Interviewer: The target is the stress responsive alpha/beta barrel protein from Burkholderiales.

Target sequence: MFSHTVLLKFTRSDEDFFKQIRDYTERMRAECDGVKELHFVQNESSRSSGFTHGFITSFVDEAAHDRYQNVPVHIELKQYMMPHVSDLVVLDSTIS

Starting minibinder: SNFRRKARRILRRLRRTYRNVKREARENPGKYPVTREQERYFKRLLRRLARAETEEEMERLRRKGRAVLMVMAGAL

Folding the sequences together gives this model.
Amino acid sequence: MFSHTVLLKFTRSDEDFFKQIRDYTERMRAECDGVKELHFVQNESSRSSGFTHGFITSFVDEAAHDRYQNVPVHIELKQYMMPHVSDLVVLDSTIS
Amino acid sequence: SNFRRKARRILRRLRRTYRNVKREARENPGKYPVTREQERYFKRLLRRLARAETEEEMERLRRKGRAVLMVMAGAL
Repeated sequence: MFSHTVLLKFTRSDEDFFKQIRDYTERMRAECDGVKELHFVQNESSRSSGFTHGFITSFVDEAAHDRYQNVPVHIELKQYMMPHVSDLVVLDSTIS
Repeated sequence: SNFRRKARRILRRLRRTYRNVKREARENPGKYPVTREQERYFKRLLRRLARAETEEEMERLRRKGRAVLMVMAGAL
């Protein structure tokens, strides 16, 4: 299993922005093969270091993650989000 | 002049990282989905950083440039 977790800070905080990201996430779940988990979530921790949101994703293997990185809907999401991301950190791990 | 020197140093680091990302993408086809649109946006950020007039603007643009480079490297 390949785990891909992203913590995010944004320069937008309006609900329309988050709704659009959730809509992209639903499309990605429908269009991507080999996805085990794919969630866009609000960070509920008081120990967040200002990271308000995250993607929690996991894939059957690293090749499935590579395909996910290249699907058209994911490329659209990245283009939509990119101007509004002020910081991010990634944890990628192979879990056996 | 310390401000301008710092801005030039930041630009050099961002450009070096960009070159590294591009090299990794060439050497590992399919692992680094770098798009023309991402590269255009990154280059616009560098132009804005070169014209930055405050420490706050410079630092904001540095952080955003780093984030875009990470997106190019498959961070999302």

Designer: All structures and binding outcomes here are computed, and none is measured in an assay.

Interviewer: Take L76R. The binder's terminal leucine packs against target L8, F55, K78 and M81, while its backbone hydrogen-bonds to H4 and H74.

Designer: Computed binding goes down sharply, and the model finds no reliable placement for the binder. This largely hydrophobic pocket probably cannot accommodate a charge.

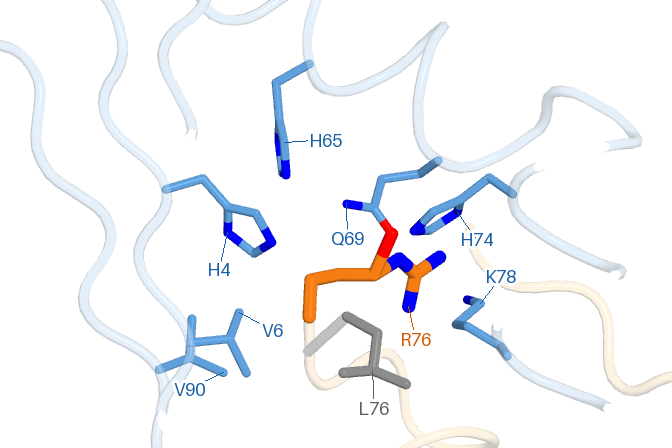
L76R near target H4, H74 and K78, with the old side chain gray, the new one orange and target residues blue. Dashes in these pictures mark polar contacts in a single prediction; the description keeps to bonds found in a majority of the models.

Interviewer: What about Q38N? This glutamine, in the binder's second helix, rests on target M82.

Designer: The predicted effect is strongly negative. Asparagine still touches M82, though binder K31 loses its salt bridge to target D66. A shorter polar side chain may cover the methionine poorly.

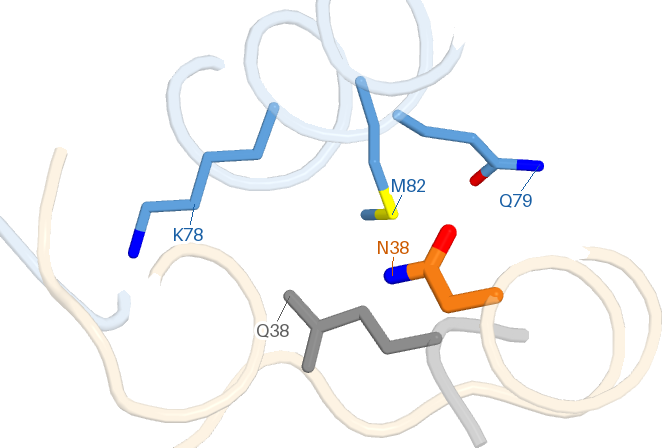
Q38N beside target K78, Q79 and M82.

Interviewer: And L76M, replacing the pocket leucine with another hydrophobic residue?

Designer: Predicted binding is weaker. Methionine keeps target K78 and M81 and adds a backbone hydrogen bond to target Y68, but misses L8 and F55. Leucine's branched shape seems to fit better.

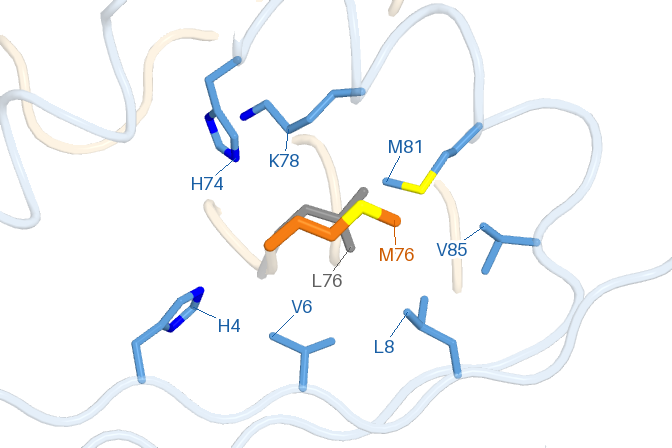
L76M among target L8, K78 and M81.

Interviewer: M70K changes a methionine in the binder's third helix that lies against target L88.

Designer: Computed binding holds about level. Lysine still packs there, and takes over binder R66's salt bridge to target D87 and hydrogen bond to the L88 backbone. That looks like an exchange with no net gain, so methionine stays.

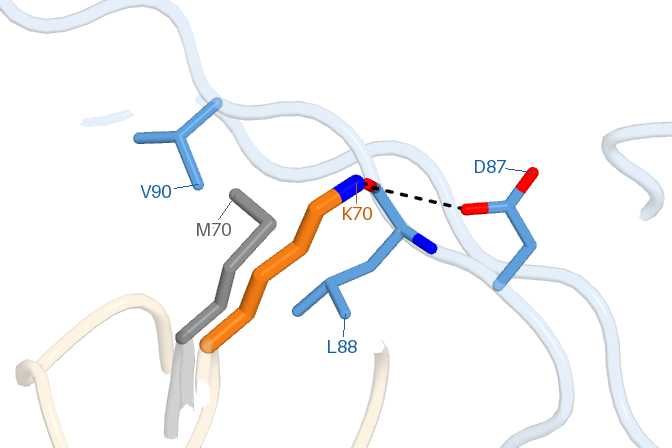
M70K alongside target D87, L88 and V90.

Interviewer: How does Q38Y fare, with a ring replacing the glutamine on target M82?

Designer: This mutant is less likely to bind, by the model. Tyrosine packs against target I75, K78, Q79 and M82 and hydrogen-bonds to the I75 backbone. Those added contacts don't explain the decline, though the rigid ring may fit awkwardly.

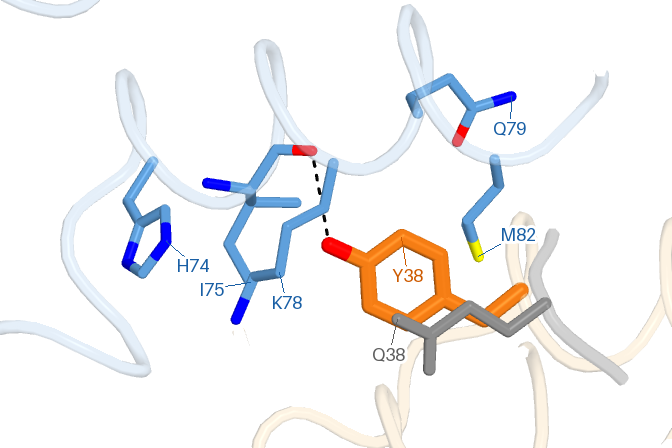
Q38Y with target I75, K78, Q79 and M82.

Interviewer: P33T alters a binder loop, where proline leans on target Q69.

Designer: It is predicted to improve binding, and becomes the current lead. Threonine hydrogen-bonds to target N70 through both backbone and side chain. Proline has neither a backbone NH nor a hydroxyl, which plausibly explains the gain.

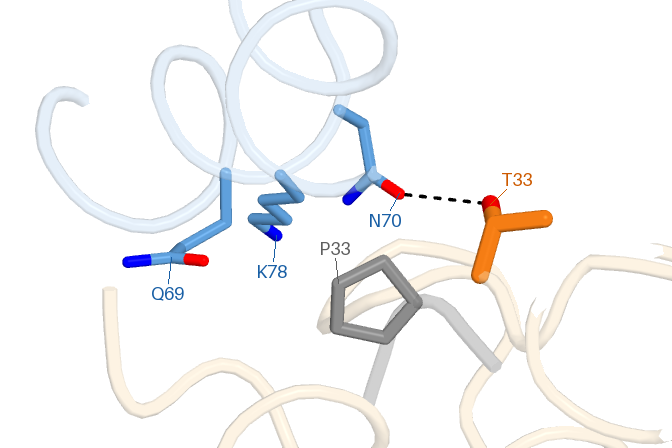
P33T near target Q69, N70 and K78.

Interviewer: Next door is Y32F. The binder's tyrosine only grazes target N70.

Designer: Predicted binding is essentially unchanged, and the substitution is not kept. Phenylalanine makes equally little contact, so the hydroxyl appears to contribute little.

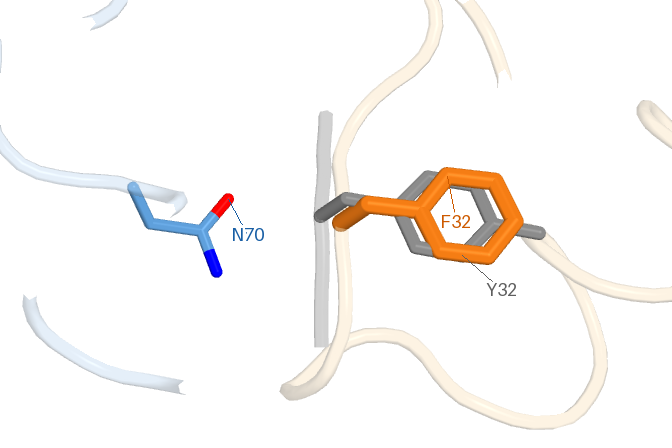
Y32F beside target N70.

Interviewer: Suppose G74Q and A75F come together. These binder tail residues make backbone hydrogen bonds to target Q69 and H4, respectively.

Designer: The mutant is far less likely to bind, by the model, which gives no dependable arrangement of the complex. Added bulk or lost glycine flexibility could keep binder L76 from its pocket, but neither substitution can be singled out.

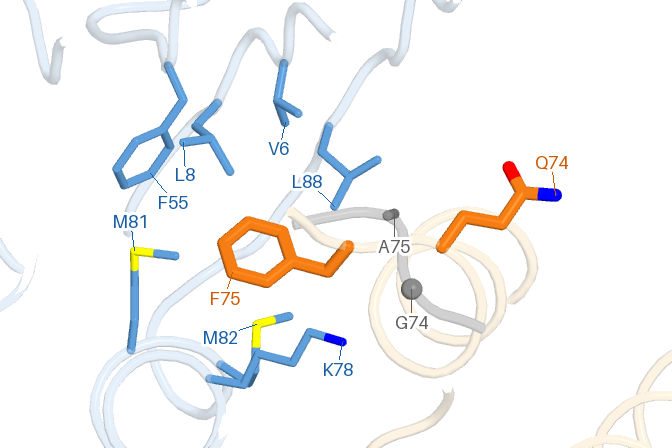
G74Q and A75F, with target F55, K78, M81 and L88.

Interviewer: V68A trims a valine in the binder's third helix that packs on target M82.

Designer: Computed binding goes up, making this the current lead. Alanine hardly reaches M82, but binder M72 now does, and binder A67 meets target V85. Alanine suits a helix better than beta-branched valine, and may let its neighbors settle closer.

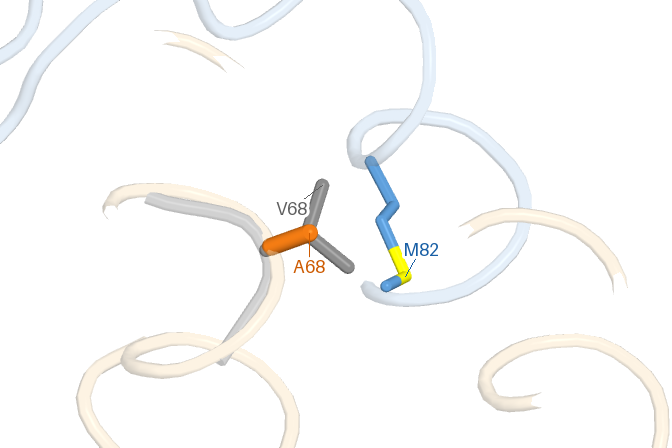
V68A next to target M82.

Interviewer: What happens with E37M? That glutamate, in the binder's second helix, touches target Q79.

Designer: The predicted effect is about neutral, so glutamate stays. Methionine makes the same contact, suggesting the negative charge is dispensable.

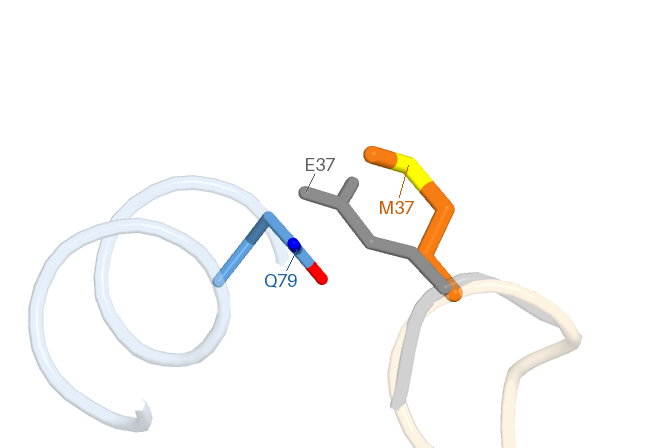
E37M beside target Q79.

Interviewer: And A75I alone, at the tail alanine whose backbone bonds to target H4?

Designer: Predicted binding is much weaker. Isoleucine reaches target V90 but loses the H4 bond, and binder K31 loses its salt bridge to target E62. The bulk probably shifts the tail, with effects across the interface.

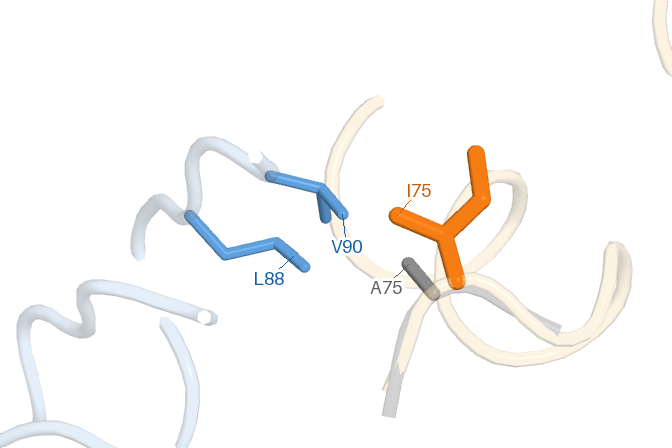
A75I near target L88 and V90.

Interviewer: E37R reverses the charge on the binder residue touching target Q79.

Designer: Computed binding hardly moves, and the current lead stands. Arginine packs on Q79 too, and binder T35 gains a hydrogen bond to it. Long side chains seem interchangeable here, whatever their charge.

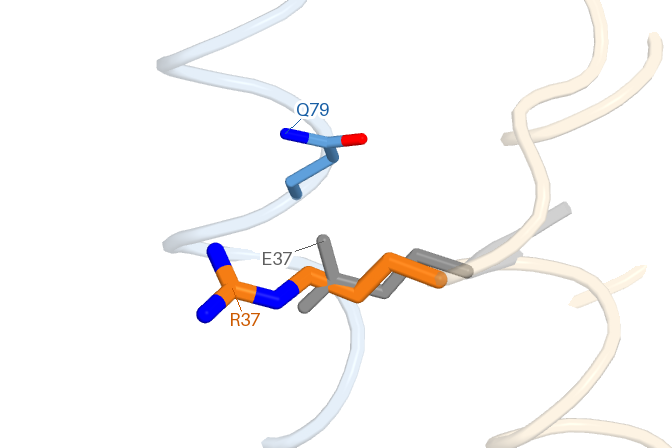
E37R beside target Q79.

Interviewer: Consider R66L with V71I, in the binder's third helix. The arginine pairs with target D87 and bonds to the L88 backbone, while the valine packs on K78 and M82.

Designer: Together they leave predicted binding about the same, and neither is kept. Leucine has no lasting target contact, while isoleucine adds target V85. A loss and a gain may cancel, or both may be minor.

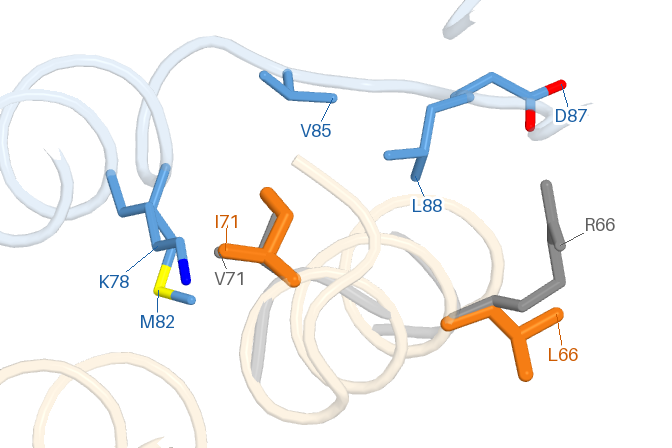
R66L and V71I, with target K78, M82, V85 and D87.

Interviewer: A67Y enlarges the binder alanine sitting against target V85.

Designer: It is predicted to impair binding severely. Tyrosine lies against target S86 and D87 instead, hydrogen-bonding to D87. Binder R66 loses its salt bridge, and binder K31 and T33 lose backbone bonds to target N70. The ring may wedge the binder out of position.

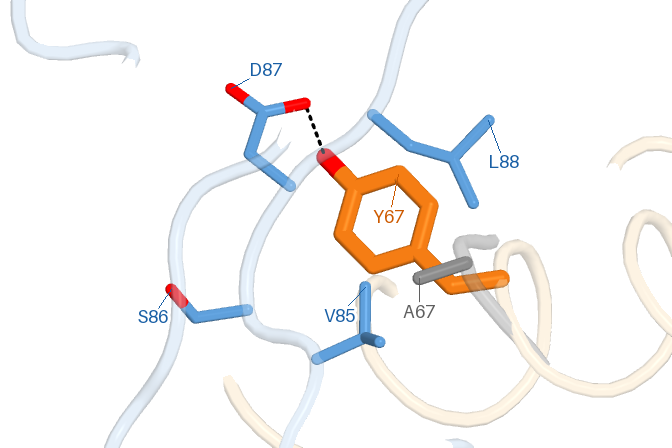
A67Y along target V85, S86 and D87.

Interviewer: What does M70Q do to the binder methionine on target L88?

Designer: Computed binding goes down. Glutamine keeps that contact, though binder L76 loses its own with L88. Perhaps a polar residue costs something here, which lysine offsets with a salt bridge and glutamine cannot.

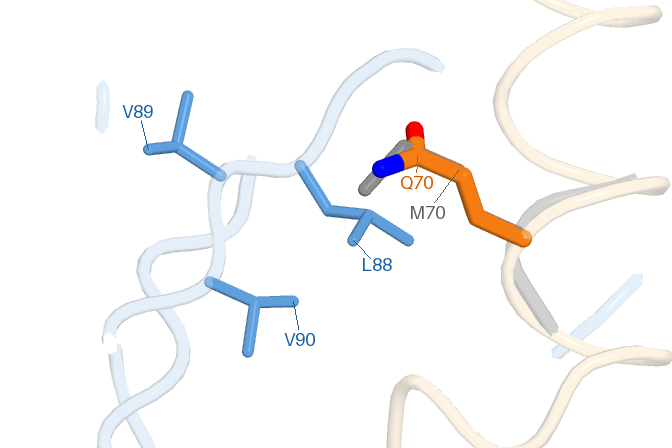
M70Q near target L88, V89 and V90.

Interviewer: Then R60L with K64L, in the binder's third helix. The arginine has no stable target contact, and the lysine hydrogen-bonds to the backbone of target P83.

Designer: The predicted effect is positive, and both join the current lead. Binder L64 packs against target S86, while L60 just brushes target T11. Nonpolar packing may suit this edge better than charge, though the individual contributions are unresolved.

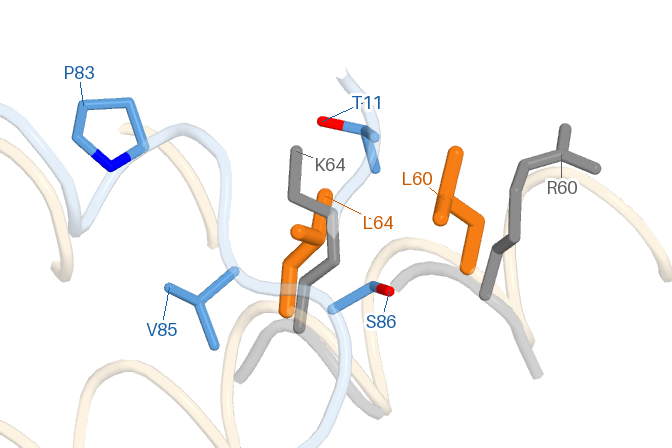
R60L and K64L, with target T11, P83 and S86.

Interviewer: How about A68Y, where the binder's alanine scarcely touches target M82?

Designer: Computed binding falls steeply. Tyrosine packs on M82, but binder Y41 and M72 both lose contact with it. The ring likely crowds them out.

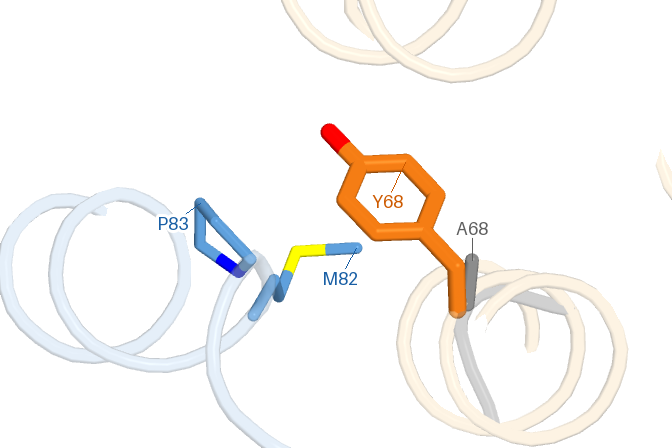
A68Y beside target M82 and P83.

Interviewer: Q38M puts methionine in place of the binder glutamine on target M82.

Designer: Predicted binding is stronger, and this becomes the current lead. Methionine packs on target Q79 and M82, while binder T33 gains contacts with target Q69, I75 and K78. A flexible nonpolar chain seems to offer the reach asparagine lacks without tyrosine's bulk.

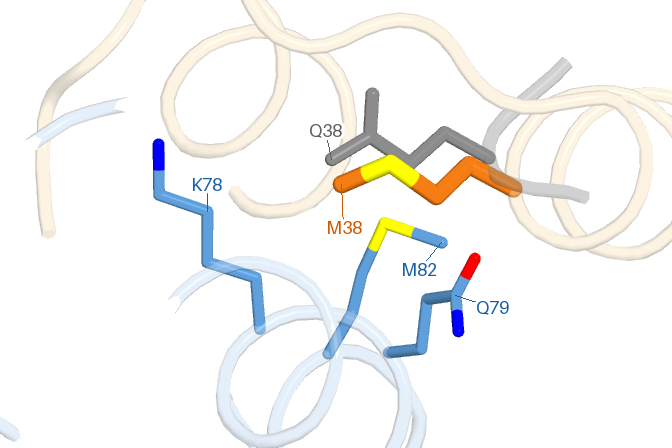
Q38M among target K78, Q79 and M82.

Interviewer: And A68L? In the current lead, that binder alanine packs against target M82.

Designer: Predicted binding stays roughly level, so alanine remains. Leucine touches M82, as binder E37 now does, while binder V71 lets go. Size alone evidently isn't decisive: helix-friendly alanine and leucine both seem to fit, unlike beta-branched valine or a large ring.

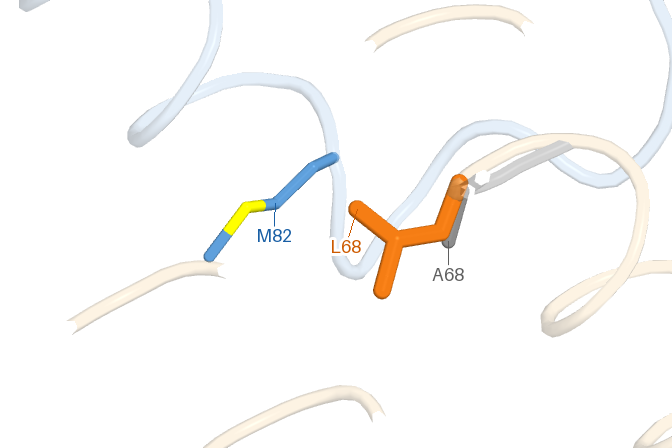
A68L next to target M82.

Interviewer: Which design is best overall?

Designer: The one carrying P33T, Q38M, R60L, K64L and V68A. It is far more likely to bind than the starting design, by the model, and its interface is predicted with confidence.

Final sequence: SNFRRKARRILRRLRRTYRNVKREARENPGKYTVTREMERYFKRLLRRLARAETEEEMELLRRLGRAALMVMAGAL

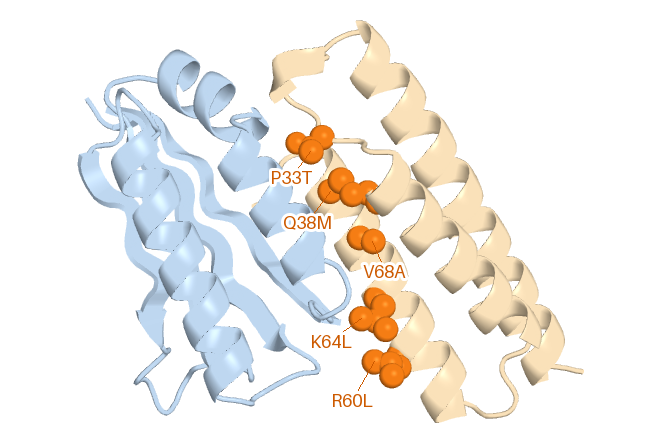
The final complex, with the target pale blue, the binder pale orange and side chains that differ from the start as orange spheres.

Interviewer: So what does this target want from a binder?

Designer: The predictions favor leucine at binder position 76, in the pocket formed by target F55, K78 and M81, with its backbone bonded to H4 and H74. Small residues should lead into it, as G74 and A75 do.

Around target M82, they favor flexible, nonpolar methionine at binder 38 and alanine or leucine at 68, alongside binder Y41 and V71. Along target V85 to L88, they favor alanine at binder 67, methionine or lysine at 70, and the leucine pair at 60 and 64. The binder loop supplies polar contacts, with T33 hydrogen-bonding to target N70 and K31 pairing with E62 and D66. Binder 37 tolerates varied long side chains, and 32 accepts either ring tried.

They disfavor arginine or methionine at binder 76, added bulk in the tail, tyrosine at 38, 67 or 68, asparagine at 38 and glutamine at 70. Extra contacts from a large side chain often come at its neighbors' expense.